Engineer: The target is the addiction module toxin RelE from an unclassified Acidobacteriota bacterium: MYIGKFTPKAVEDIKGLPKNTRKALKKEFEKTILNNPAGCSDELTEPLAGFRSFHFRDYRVVYRIYEDLNAIAVVGVGKKTNDPTSDVYKRLERLATSGKLADTVLKTLRLFPSP

The starting binder is a nanobody: QVQLQESGGGLVQAGGSLTLSCAVSGLTRSIYAMGWFRQAPGKEREFVAAIGLRLGFTYYTDSVKGRFTISRDNAKNTVFLQMNSLKPEDTAVYYCAASARRTPLRVNPADEYNYWGQGTQVTVSS

Folding the sequences together gives this model.
Amino acid sequence: MYIGKFTPKAVEDIKGLPKNTRKALKKEFEKTILNNPAGCSDELTEPLAGFRSFHFRDYRVVYRIYEDLNAIAVVGVGKKTNDPTSDVYKRLERLATSGKLADTVLKTLRLFPSP
Amino acid sequence: QVQLQESGGGLVQAGGSLTLSCAVSGLTRSIYAMGWFRQAPGKEREFVAAIGLRLGFTYYTDSVKGRFTISRDNAKNTVFLQMNSLKPEDTAVYYCAASARRTPLRVNPADEYNYWGQGTQVTVSS
Repeated sequence: MYIGKFTPKAVEDIKGLPKNTRKALKKEFEKTILNNPAGCSDELTEPLAGFRSFHFRDYRVVYRIYEDLNAIAVVGVGKKTNDPTSDVYKRLERLATSGKLADTVLKTLRLFPSP
Repeated sequence: QVQLQESGGGLVQAGGSLTLSCAVSGLTRSIYAMGWFRQAPGKEREFVAAIGLRLGFTYYTDSVKGRFTISRDNAKNTVFLQMNSLKPEDTAVYYCAASARRTPLRVNPADEYNYWGQGTQVTVSS
């Protein structure tokens, strides 16, 4: 089945959640996202085209599905807010436009060895 | 550099329970995930369950979901597989496996695992 791969920032995002929220997210990931990653989430548009967003309470879990690798690359977990400095989508959009998002996903999938 | 030692296998009646343990020693800081695989006579080795060591997220093959639970004890560097509601179809040699950080992601889950135990026999009688 699908295996979750988490960027370093996604790991930080999840560890920074309140304890009860993190436990609930783990349950949703294991039971909902892993079983139907395309059906449970919304496609994103440019500059995040190719990524999907799962809505979980006030949070968004942003990931990309790699069917040929049976993997789900989670790139961020955070809230949608009116403040661009705290909004999870705006953060990821900045990484995407700078090319850093693609680089971090490739490293996370280990398609290129980490230094 | 990493050694894995399984224990807890044996003979059990259908409907029964067993707990497998996997003790991990050596250079454990390079390990990202641990898992259990099994191989029945005449069949290919198949994925059973895995746990990611950074977040503790767990993964199960469909045939064991709801019956098997993978867990860990970081203080002892031990991973467990609690097997409940055992069926004769669960009869197999069970292998503990570990995945290093540098292992490329592969289509076959077993190819992602660099370190393997010797296996422990689980036999479920009807």

Where does it sit, numbering each chain sequentially?

Analyst: In CDR2, L55 nestles among target F6, V11, I14 and K15, while F57 meets target F6, K26 and F29. Binder Y59 covers target I3, G4 and L34. In CDR3, L105 rests against target K5, L69 and L109. All structures and outcomes here are computed predictions, untested by experiment.

Engineer: What do L55I and F57K do?

Analyst: Predicted affinity falls sharply. Both original side chains touch target F6, and the variant has no reliable placement. Lysine may suit that greasy patch poorly, especially beside target K26.

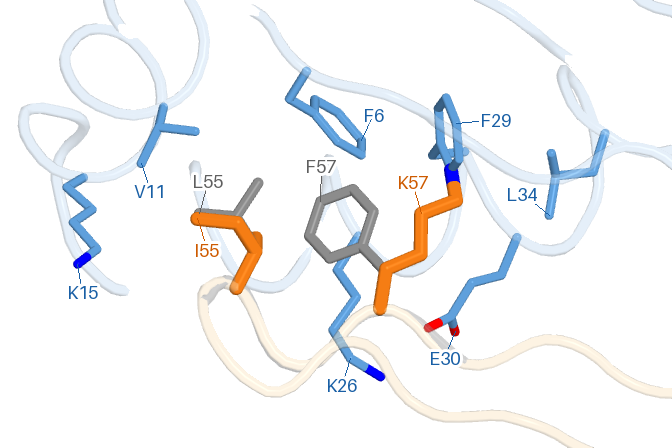
L55I and F57K are overlaid on the earlier pose near target F6, V11 and K26, with old side chains gray, new ones orange and target residues blue. Each close-up shows one of several predicted models, with close polar atoms joined by dashes; the description keeps to bonds found in a majority of the models.

Engineer: And R54L with T103R?

Analyst: This is expected to be a much weaker binder. R54 only grazes target V11 and K15, and T103 target R110, so the old contacts explain little. The new pose is uncertain, though arginine might repel R110.

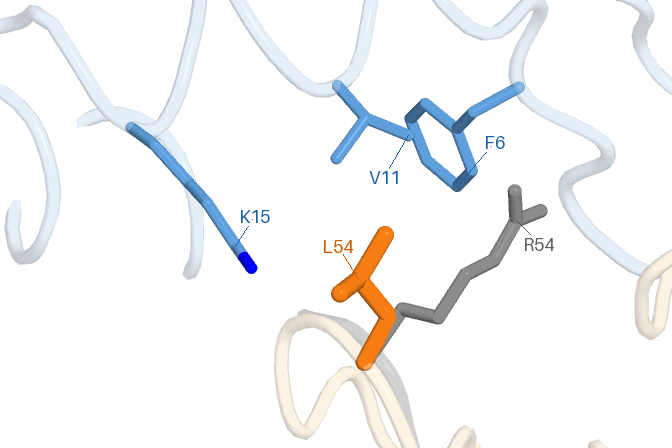
R54L is overlaid on the earlier pose near target F6, V11 and K15.

Engineer: What about R54L with L55K?

Analyst: Predicted affinity falls steeply, and no dependable pose emerges. Lysine brings a charge to leucine's largely hydrophobic site, which is probably costly next to target K15.

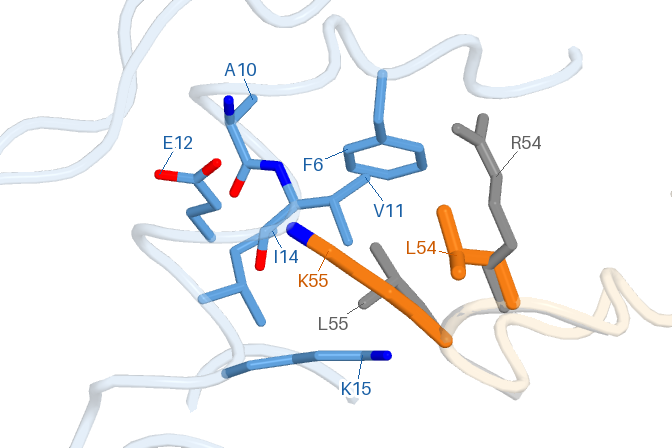
R54L and L55K appear on the earlier pose beside target F6, V11, I14 and K15.

Engineer: How do L55E and F57I fare?

Analyst: A far weaker binder is expected, with no clear placement. Glutamate could in principle pair with target K15, but resists burial against F6 and I14. Isoleucine also lacks the ring that meets target F29.

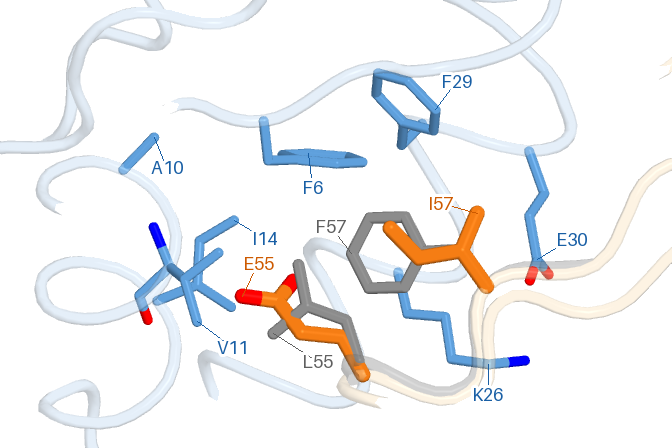
L55E and F57I are set on the earlier pose near target F6, I14 and F29.

Engineer: And L55T with R101E?

Analyst: Predicted affinity falls a long way, leaving the pose unresolved. Threonine is shorter and more polar than leucine, and may underfill its site. Binder R101 hydrogen-bonds to target R110 through backbone, so that edit's share is unclear.

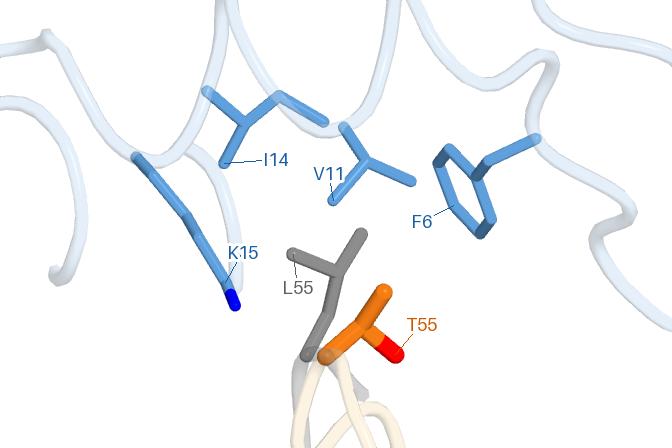
L55T is shown on the earlier pose among target F6, V11, I14 and K15.

Engineer: What happens with Y32Q and R54Q?

Analyst: Predicted affinity rises, and this becomes the working design. In CDR1, Q32 only brushes target R110, where tyrosine lay against it, while binder R102 gains contact with R110. Q54 skims target V11 and K15, as arginine did, plus R22. Removing positive charge near K15 and R22 may help, but neither edit is isolated.

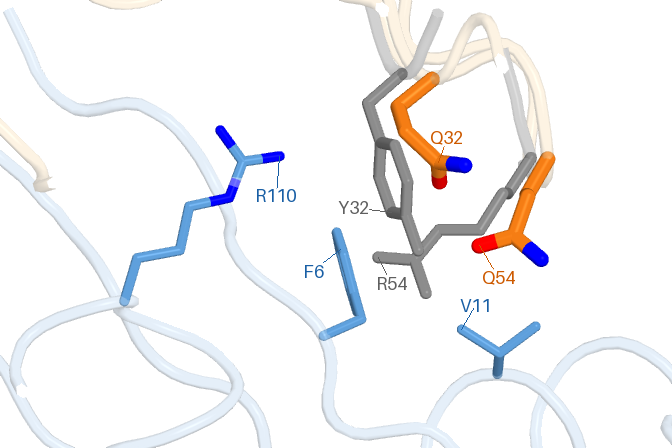
Y32Q and R54Q are shown with target F6, V11 and R110.

Engineer: From there, what about Y59M and L105M?

Analyst: The variant is expected to be a much weaker binder, and cannot be placed reliably. Methionine cannot replace Y59's hydrogen bond to the backbone of target G4. At 105 it stays hydrophobic, but may fit target L69 and L109 less snugly.

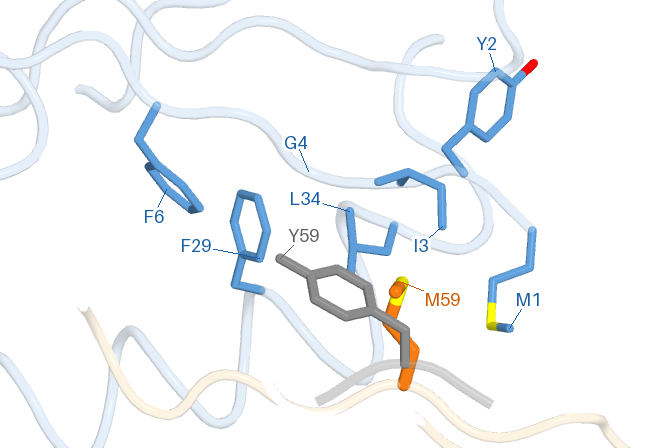
Y59M is shown beside target I3, G4 and L34.

Engineer: And L55E with G56W?

Analyst: Predicted affinity falls heavily, with no trustworthy pose. Charge again replaces the leucine against target F6. G56 lies just within reach of target K26 and E30, and tryptophan could crowd that space or distort the loop.

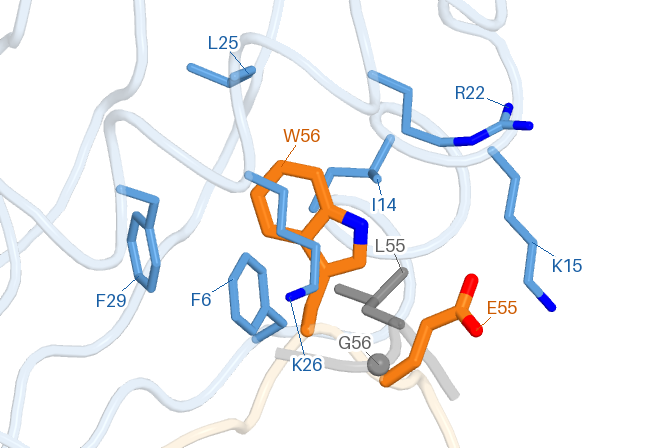
L55E and G56W appear with target F6, I14, K15 and K26.

Engineer: What do S99D and V107S give?

Analyst: A stronger binder is expected, and both edits join the working design. S99 hardly reaches target R110, whereas D99 forms a salt bridge with it. Position 107 trades a glancing contact with target D68 for a backbone hydrogen bond with N70. Either CDR3 edit could account for the gain.

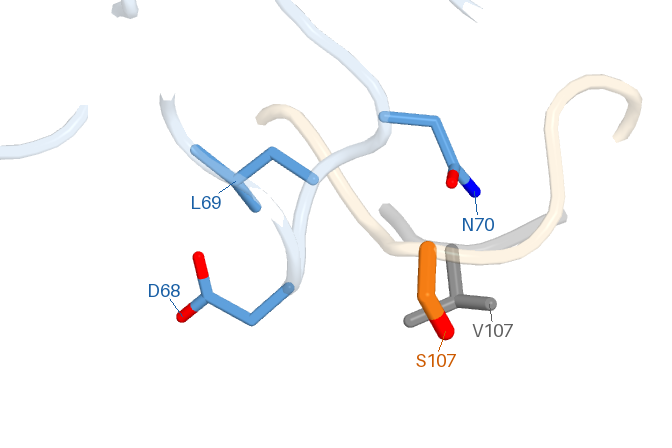
V107S is shown beside target D68, L69 and N70.

Engineer: How about Q54Y and L105S?

Analyst: Predicted affinity falls sharply, and the placement is uncertain. In the working design, Q54 now rests on target V11, where tyrosine may be too bulky. Small, polar serine probably cannot replace leucine against target L69 and L109.

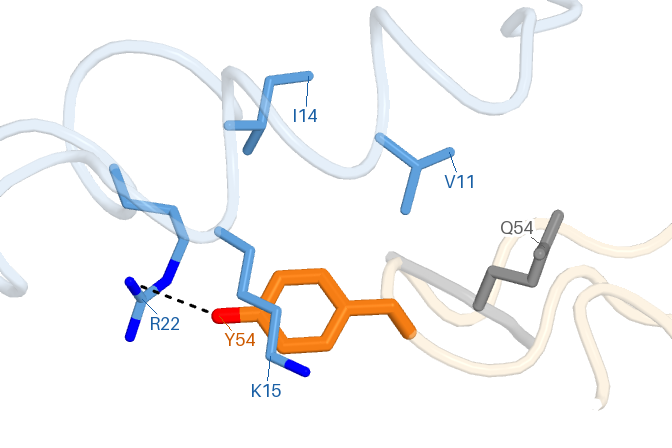
Q54Y appears near target V11, I14, K15 and R22.

Engineer: And L55Q with T103Q?

Analyst: That is expected to be a far weaker binder, without a settled pose. Glutamine at 55 is neutral, so polarity alone may be unwelcome against target F6 and I14. However, T103 now has a backbone hydrogen bond with target R110, which its replacement could disturb.

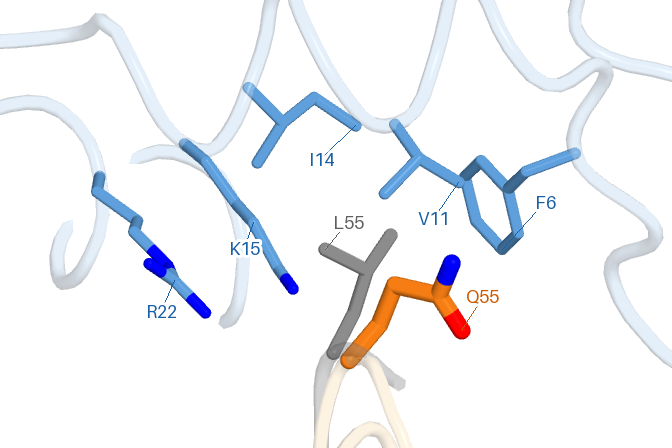
L55Q is overlaid on the earlier pose near target F6, V11 and I14.

Engineer: What if L55Q comes with T103S?

Analyst: Predicted affinity again falls greatly, and the pose stays unresolved. Serine is a gentler substitute for threonine beside target R110, so suspicion shifts toward the shared loss of L55's hydrophobic contacts, without proving it.

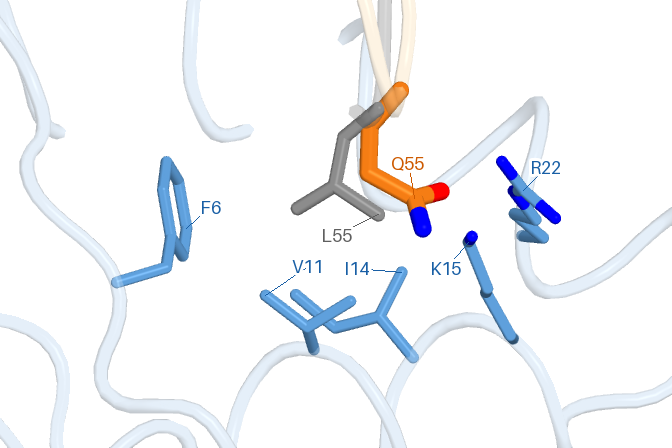
L55Q sits on the earlier pose beside target F6, I14, K15 and R22.

Engineer: What comes of D99G and S107E?

Analyst: A much weaker binder is predicted, with no dependable placement. Glycine removes the carboxylate that pairs with target R110. Glutamate may upset the bond with target N70 by bringing negative charge near D68.

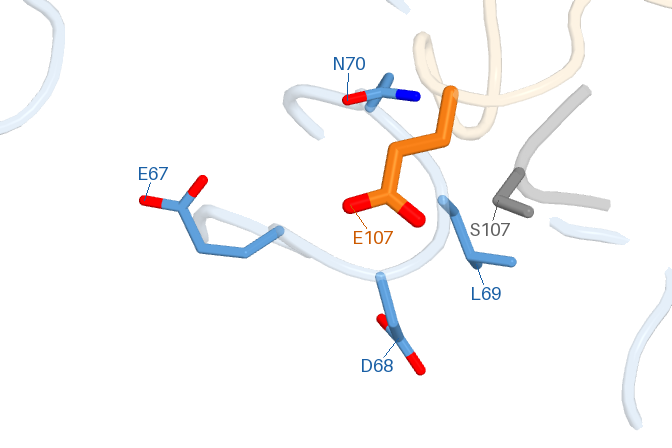
S107E is placed on the earlier pose near target E67, D68, L69 and N70.

Engineer: And D99Y with L105F?

Analyst: Predicted affinity falls steeply. Y99 touches target L111 but gives up the salt bridge with R110. F105 keeps no consistent hold on the target, where leucine met K5, L69 and L109, suggesting that hydrophobicity alone is insufficient there.

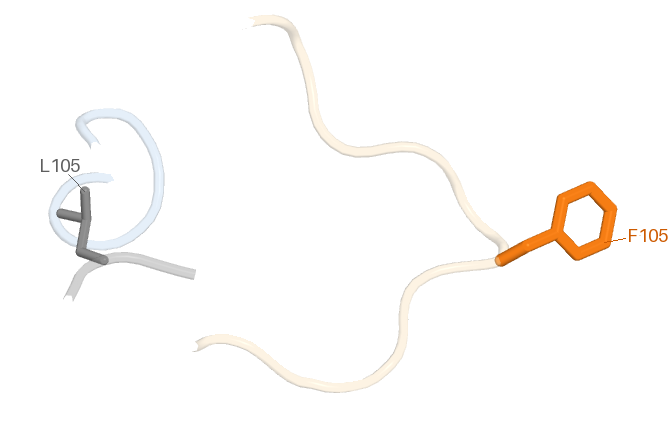
L105F is shown with the old binder laid onto the new pose and no target residue close enough to draw.

Engineer: What about Y59F and L105G?

Analyst: This is expected to be a much weaker binder. F59 still covers target I3, G4 and L34, but lacks the hydroxyl that bonds to G4's backbone. G105 loses leucine's contacts and merely grazes target R110. A new contact between binder F47 and target I3 evidently does not compensate.

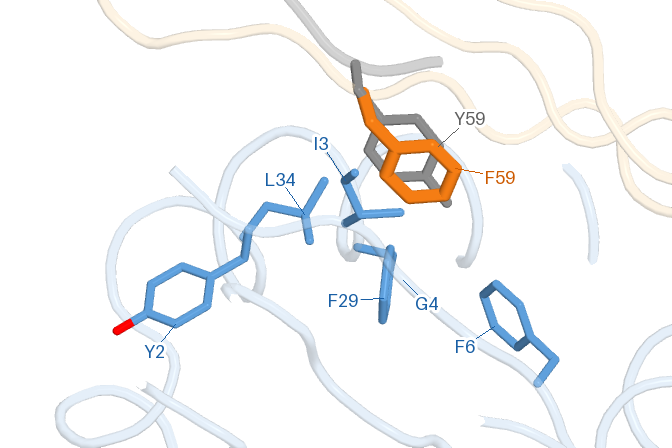
Y59F appears beside target I3, G4 and L34.

Engineer: How do F57K and S107V fare?

Analyst: Predicted affinity falls a long way, with no reliable pose. Valine may forfeit the bond with target N70, but earlier designs dock with V107. Swapping the ring against target F6 and F29 for a charge is therefore the likelier cause.

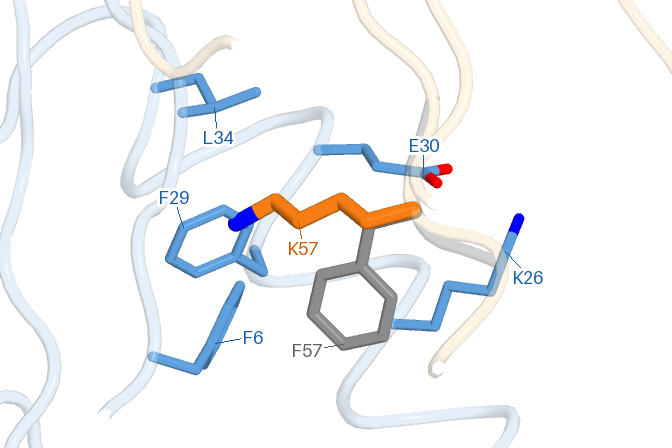
F57K is overlaid on the earlier pose near target F6, K26 and F29.

Engineer: And F57V with Y59H?

Analyst: A far weaker binder is expected, and its placement is unclear. Both side chains shrink, so valine may fall short of target F6 and F29, while the more polar histidine may cover I3 and L34 poorly.

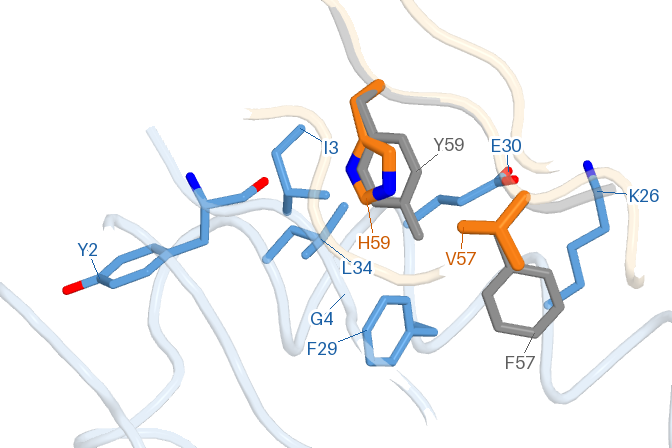
F57V and Y59H are set on the earlier pose near target I3, G4, F29 and L34.

Engineer: What do Q32R and P104G do?

Analyst: Predicted affinity is essentially unchanged, so the working design stays. R32 lies more fully against target R110 than glutamine does, but brings like charges together. G104 brushes R110, as proline did, plus target L109 and F112. Binder R101 regains its backbone bond with R110, while L105 loses target L69 and L109. These gains and losses may cancel.

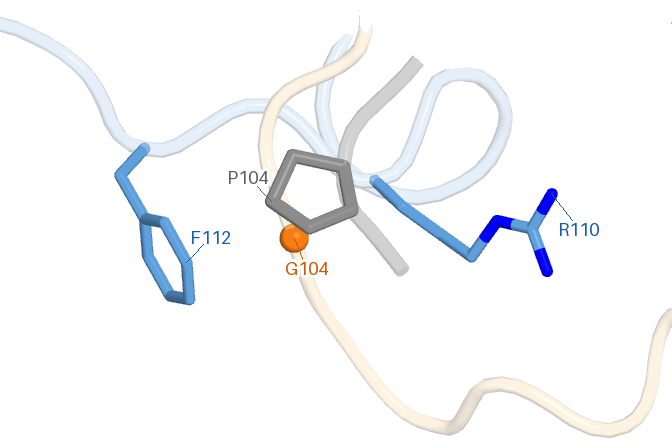
P104G is shown near target R110 and F112.

Engineer: Which design is best overall?

Analyst: The one carrying Y32Q, R54Q, S99D and V107S, which has a confidently modelled interface and is expected to be a much stronger binder than the start: QVQLQESGGGLVQAGGSLTLSCAVSGLTRSIQAMGWFRQAPGKEREFVAAIGLQLGFTYYTDSVKGRFTISRDNAKNTVFLQMNSLKPEDTAVYYCAADARRTPLRSNPADEYNYWGQGTQVTVSS

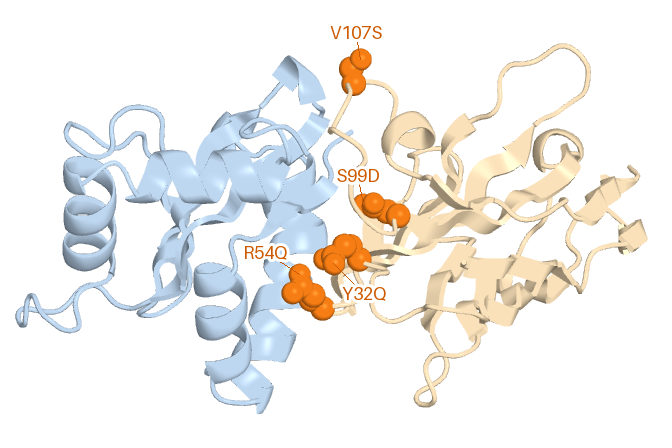
The whole final complex shows the target in pale blue and the binder in pale orange, with side chains that differ from the start as orange spheres.

Engineer: So what does this target want from a binder?

Analyst: The predictions favor a hydrophobic core of leucine at 55, phenylalanine at 57, tyrosine with its hydroxyl at 59, and leucine at 105. Every trial altering one of these sharply lowers predicted affinity, though paired edits blur individual blame. Binder T58, K65 and E112, never edited, add polar links to target E30, N35 and K5 respectively.

Around that core, the predictions favor neutral glutamines at 32 and 54, aspartate at 99 to pair with target R110, and a small serine at 107 beside target N70. They argue against charged or polar replacements in the core, reshaping its side chains, or giving up the salt bridge at 99.